Q: The target is a POTRA domain-containing protein from unclassified Chloroflexota, possibly a single domain of it: MNRRTHVLWVFVLLTACASQAGPRLETADDVLGALEDAGAVIAETAILAHPRLGAPGRVWQVNRSLVQITEFESEAARQAVSDRLSPDGLTLDGQPLVWSDRPHLWAIGRVIVVYEGMDGPTILLLSGLLGDPLTTQPGADAPYPPAVTAAISALADDLAIDPATVEVVSFEEAEWPDACLGAAGPGEACAEVVTPGWRVILQAVGETYELRTDLIGSDVRGF

The starting minibinder is: PKKVDEESESYKKAYKILKKLVPDMADLYENDQGVKVYEEEKDGKNYIVFESADGEPIRILKQ

In silico complex, binder last:
């Protein structure tokens, strides 16, 4: 006679993550805490005194990227600014906003978060925590860094296809070990200097390609 | 405000950050177009400050 008694105590844990978008984020400290909880390395970096958004911005290094957080006196004060931004983020009340790189803006609680750049991991991290950006970037006019556009063109030329058929999977800033982006050709002499650039993942004709570039895309390798 | 040691590691780090945040000011500084550079203590923190001729300061935390 075999007796098998298995008492399985299954407690249904109601997790905040399963039924809600996560903690409500109101202040700059809330955003910084959420970034740290997501595993980002945070360091205070700079103060920008210019009042592009009606208040000074504090700049934080978030992993390898610089992220500006502007905190307003209230959510209403923040809404009064964010409601006057153009959909592309290039004007406030019709007046030009001058950005140093491609702007991405998020509005939540009392803060506007700004990332000027095109680092894919940074954009995904911020969008995952803050939701969709407040701004809709122009379509194909300038959706990528010049180096990524150069990588698309170089791959399309190599494959003899229309650049418009190349899909960008991801791109991220990189530091290459030498002037040949760590991808020297046969017999190529490369200066041993750390070279900033981009790692670009493209998909075309059913294949995935990893390309390496310098900062501006004057040198594209990996095909 | 203290004079900056432009050969220091702290200055080199700050200048790299300036070039990423405000490349136009870095260009003005490199072309001797009236950008002032100095150290400043504010709220117990030390900054390297870049100030344009228009008086708009960029404060970069001294590392």

A: All structures and binding effects here come from computation, and none is a measurement.

Q: Give me a call on the binder substitution R59Y: keep, cut, or indifferent?

A: Keep; predicted binding improves, and this design becomes the incumbent. Position 59, on the binder's third strand, retains its backbone hydrogen bond with target I47, and the tyrosine also rests against that residue. An aromatic ring probably suits this hydrophobic side chain better than arginine does. Binder K42 now meets target I47 too, and binder Y47 gains a hydrogen bond to target E44.

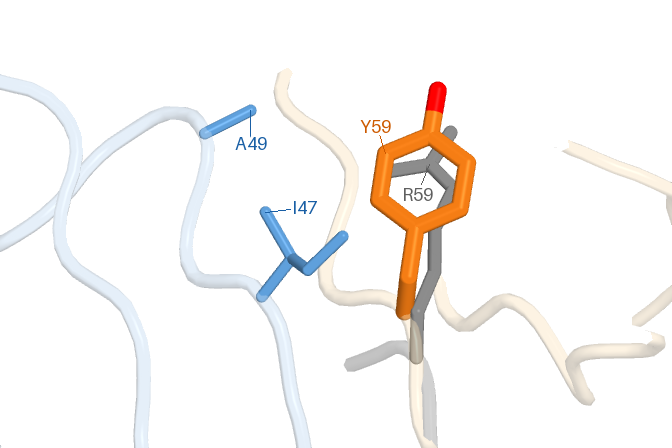
R59Y beside target I47 and A49, with the old side chain gray, the new one orange and target residues blue. Dashes in these pictures mark polar contacts in a single prediction; the text follows the consensus of the predictions, so the two can differ.

Q: Does K45Y retain, exceed, or fall short of the incumbent's binding?

A: It falls short in the prediction. K45, on the binder's second strand, forms a salt bridge with target E44. Uncharged tyrosine finds no lasting contact, and binder Y47 loses its hydrogen bond to E44. That acidic site seems to want a positive partner, so K45 stays.

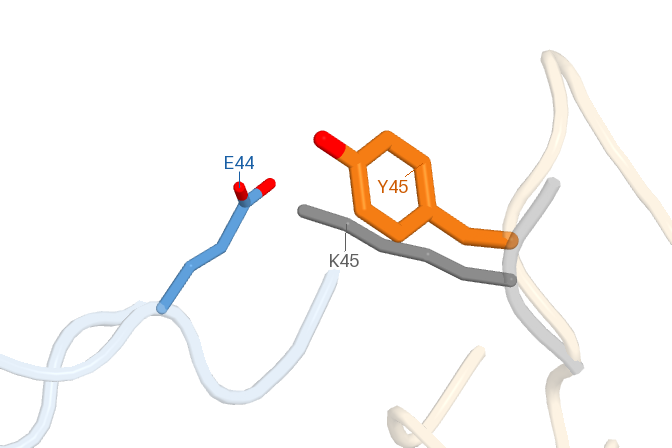
K45Y with target E44.

Q: What is the expected effect of E56R on binding?

A: Essentially none is expected. At this third-strand position, glutamate and arginine each lie against target H50 and hydrogen-bond to it. Histidine can donate or accept a hydrogen bond, which may help it tolerate the charge reversal. The incumbent stands.

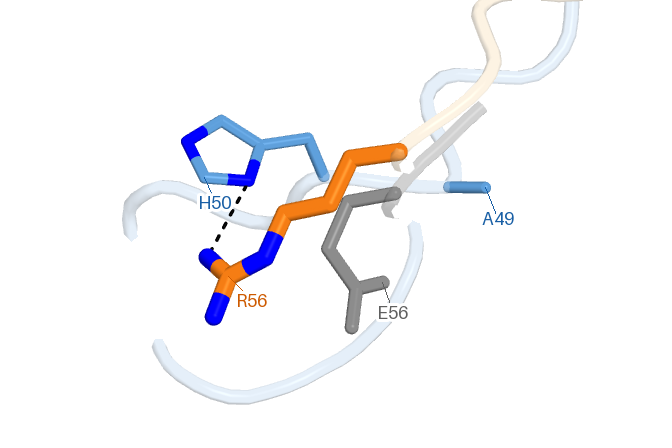
E56R near target A49 and H50.

Q: Is I17Y/K20M one to keep, cut, or be indifferent about?

A: Cut; modelled binding worsens. Both positions are on the binder's first helix. Tyrosine preserves the contact of I17 with target T45 and also reaches target L66, while methionine touches L66 as K20 does. The contacts don't explain the decline, and neither substitution can be singled out.

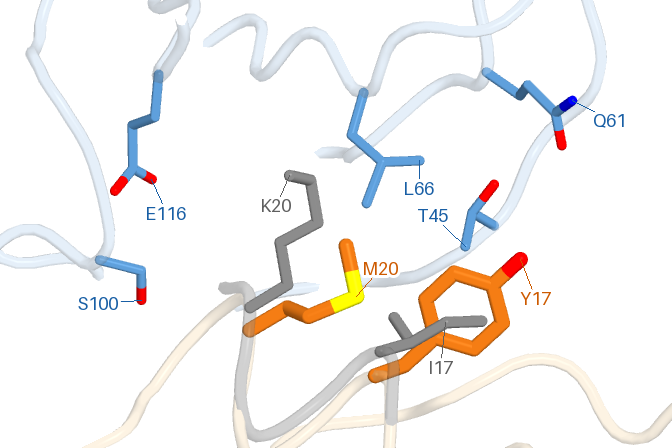
I17Y/K20M with target T45, Q61, L66, S100 and E116.

Q: How does L21Y measure up to the incumbent?

A: Its predicted binding falls far short. L21, on the binder's first helix, nestles against target V59 and L66. With tyrosine, no reliable bound arrangement emerges. A larger ring with a polar tip may fit this hydrophobic patch poorly, and L21 remains.

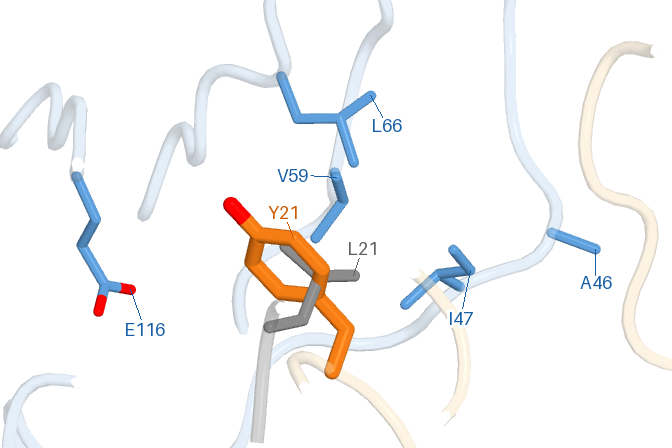
L21Y among target A46, I47, V59, L66 and E116.

Q: What should K45L/I58L do to binding?

A: It is expected to diminish binding and is dropped. Leucine at 45 gives up the salt bridge to target E44, while leucine at 58, on the third strand, still meets target L48. Binder Y47 loses its hydrogen bond to E44, and binder K42 leaves target I47. The missing charge is a plausible cause, given K45Y, though I58L may contribute.

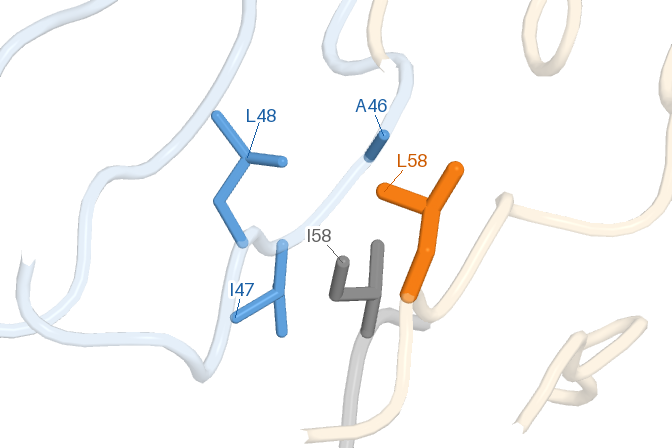
The I58L substitution with target A46, I47 and L48.

Q: What is your call on I58M/Y59R?

A: Cut; computed binding worsens sharply. Methionine maintains contact with target L48. Arginine retains the backbone bond to target I47 but loses the ring's packing. The binder's K42 contact with target I47, Y47 bond to target E44 and P57 backbone bond to target A49 all disappear. Undoing R59Y probably accounts for part of this, and flexible methionine may add to it.

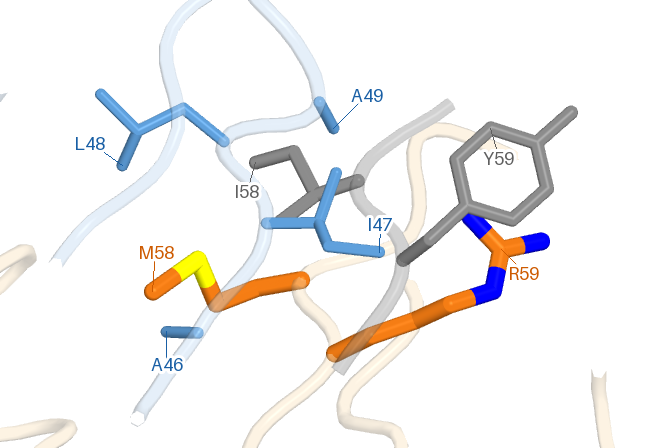
I58M/Y59R alongside target A46, I47, L48 and A49.

Q: Does L61S match, beat, or trail the incumbent?

A: It trails in predicted binding, so L61 stays. On the binder's third strand, either residue touches target T45 and forms a backbone hydrogen bond with it. Serine offers much less nonpolar surface, which may matter even though the same contacts persist.

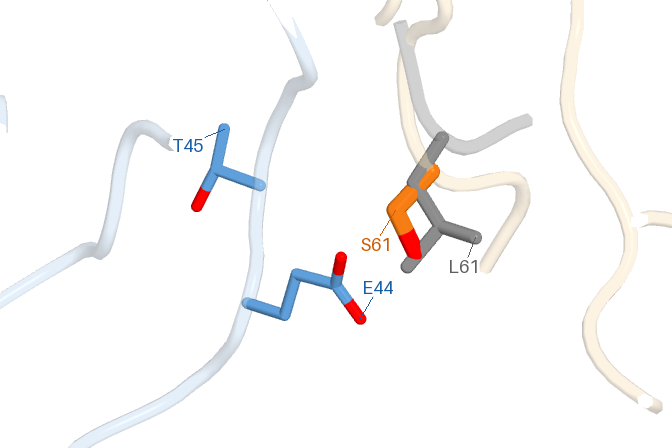
L61S next to target E44 and T45.

Q: In short, how is E56T expected to affect binding?

A: It is expected to leave binding about the same. Threonine still lies against target H50 but lacks glutamate's hydrogen bond, suggesting that this bond contributes little. The incumbent keeps E56.

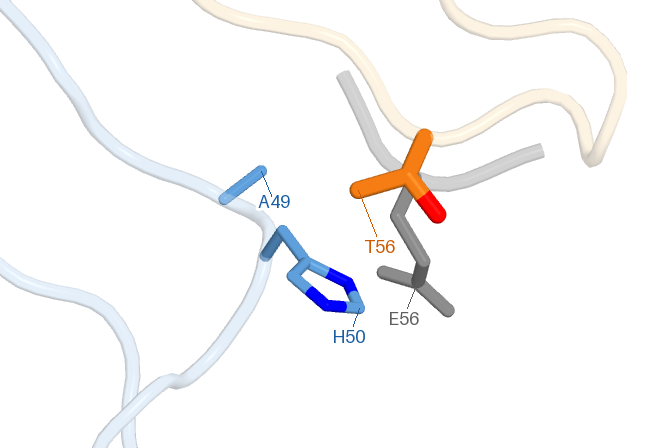
E56T with target A49 and H50.

Q: Keep, cut, or indifferent on L21E?

A: Cut; predicted binding is far worse. Leucine's fit against target V59 and L66 gives way to a complex that cannot be modelled with confidence. Burying a carboxylate among hydrocarbon side chains is costly. Together with L21Y, this suggests the site needs a nonpolar residue of about leucine's size.

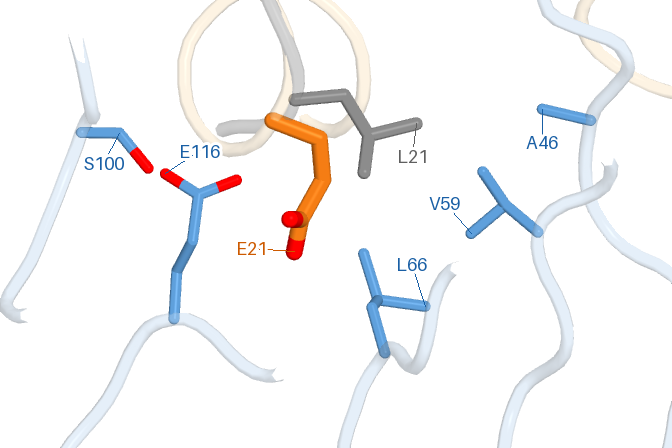
L21E, laid onto the earlier design's pose, with target A46, V59, L66, S100 and E116.

Q: Does I17V/I60E retain, exceed, or fall short of the incumbent's binding?

A: It falls far short in the model and is discarded. In the incumbent, I17 leans on target T45, while third-strand I60 only grazes target T45 and A46. The variant has no dependable binding position. Valine shortens a contacting side chain and glutamate puts charge in place of a hydrophobic one; either could be responsible.

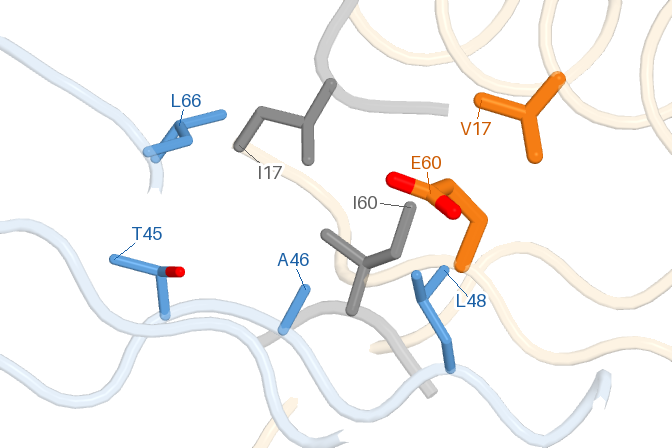
I17V/I60E with target T45, A46, L48 and L66.

Q: What effect on binding do you expect from P57K?

A: It is expected to enhance binding, and it joins Y59 in the new incumbent. The third-strand backbone bond to target A49 survives, while proline's packing against A49 goes. The contacts don't account for the gain. Lysine may let the strand adopt a better shape than proline's constrained ring allows.

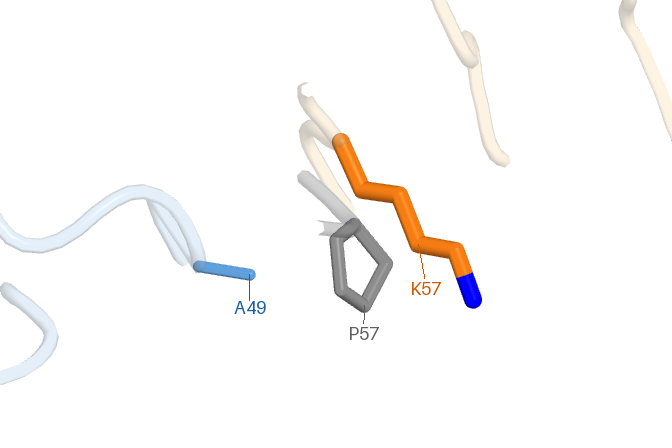
P57K beside target A49.

Q: Give me a call on P23R/K57E.

A: Cut; modelled binding worsens greatly. P23, on the binder's second helix, rests on target S100, and K57 bonds through its backbone to target A49. After both substitutions, the binder has no convincing placement. Removing the proline could disturb the helix, or reversing the charge at 57 could be unfavorable, but this design can't separate them.

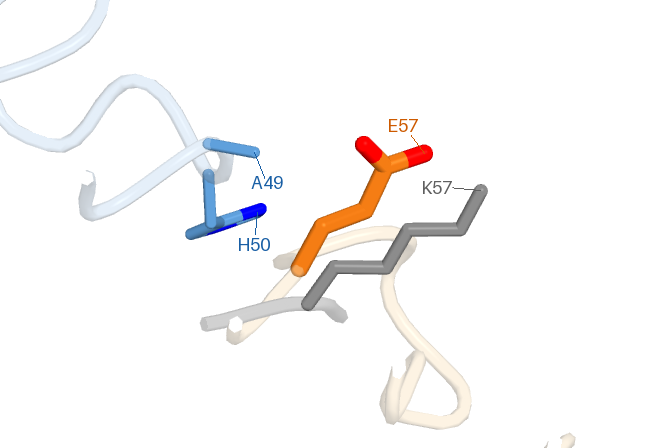
K57E in the variant laid onto the earlier design's pose, with target A49 and H50.

Q: Where does K20N/Y59W stand against the incumbent?

A: It falls far short in predicted binding, so K20 and Y59 remain. Asparagine still touches target L66 and adds a hydrogen bond to target S100 that involves the backbone. Tryptophan preserves the backbone bond to target I47 and, like Y59 in this incumbent, covers target I47 and A49. Binder K42 loses its contact with I47, perhaps crowded by the larger ring. These small differences hardly explain so large a drop or show which substitution causes it.

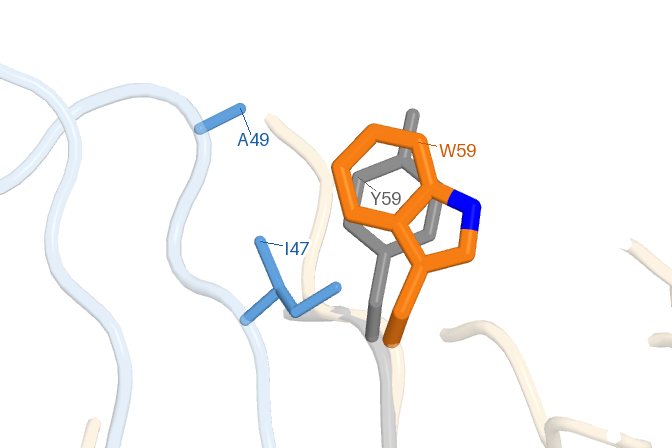
The Y59W substitution with target I47 and A49.

Q: What is the expected effect of Y47K/K57W?

A: It is expected to diminish binding greatly and is not carried forward. Y47, on the binder's second strand, sits against target I47, which lysine only brushes. Tryptophan keeps the backbone bond to target A49 and adds packing there. The binder shifts, however, separating its K42 from target I47 and its Y59 from target A49. The lost ring at 47 or the added bulk at 57 might drive that movement.

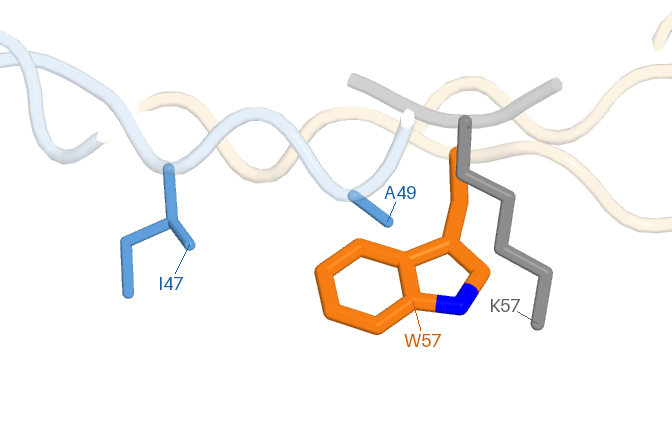
The K57W substitution with target I47 and A49.

Q: Would you keep or cut E56R/I60V, or is it indifferent?

A: Keep; computed binding improves, and both substitutions enter the incumbent. Arginine lies against target H50 as glutamate does, and valine, like isoleucine, scarcely reaches target T45 and A46. The contacts offer no explanation. E56R alone is about neutral in an earlier design, which hints at a role for the smaller valine, but I60V is not isolated and the background now includes K57.

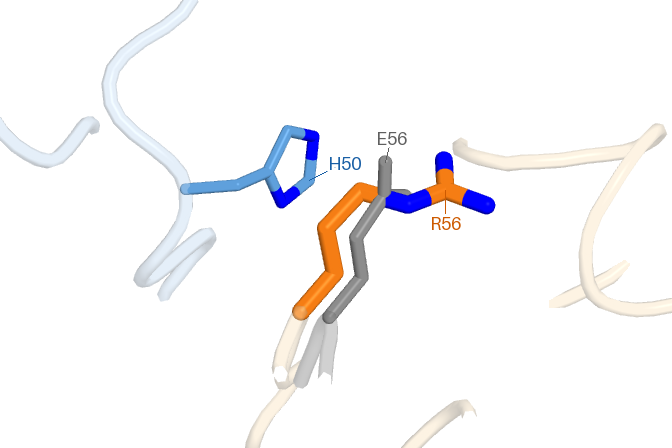
The E56R substitution beside target H50.

Q: Does E41F/I58V retain the incumbent's binding, exceed it, or fall short?

A: It roughly retains it in the prediction, and the incumbent is unchanged. Position 41, on the binder's first strand, has no persistent target contact with either side chain. The shorter valine at 58 still meets target L48 but no longer reaches target A46, and binder K42 loses target I47. These losses appear tolerable, at least in this pairing.

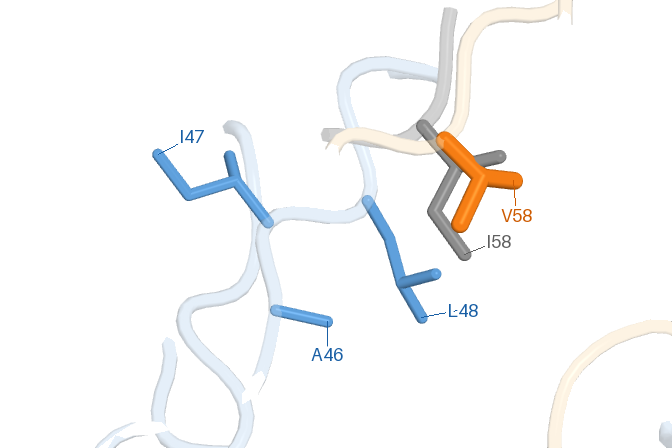
The I58V substitution with target A46, I47 and L48.

Q: Which design is best overall?

A: The one carrying E56R/P57K/R59Y/I60V. It is predicted to bind far better than the start, with a confidently modelled interface. Its sequence is: PKKVDEESESYKKAYKILKKLVPDMADLYENDQGVKVYEEEKDGKNYIVFESADGRKIYVLKQ

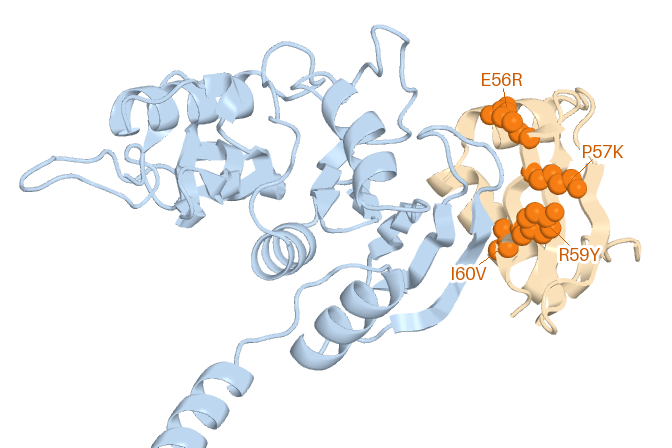
The whole final complex, with the target pale blue, the binder pale orange and side chains that differ from the start as orange spheres.

Q: What does this target want from a binder?

A: The predictions favor a strand that pairs with the target's backbone at T45, I47 and A49, through binder positions 61, 59 and 57. Along that strand they favor leucine over serine at 61, tyrosine at 59 to cover target I47 and A49, and lysine over proline at 57. A branched hydrophobic residue at 58, isoleucine in the best design, meets target L48.

On the neighboring strand, the models favor a positive K45 opposite target E44, despite its closeness to the like-charged target R58. Binder Y47 supports this region by bonding to E44 and resting on target I47. From the first helix, L21 fits against target L48, V59 and L66, with binder I17 and K20 alongside. Binder position 56 tolerates varied polar residues, and valine at 60 is favored in combination with R56.

The clearest things to avoid are a charge or a bulky ring at 21, loss of the positive charge at 45, and shrinking 61 to serine. Tryptophan at 57 or 59 and glutamate at 57 or 60 also accompany large predicted losses, though only in paired substitutions, so those warnings are less certain.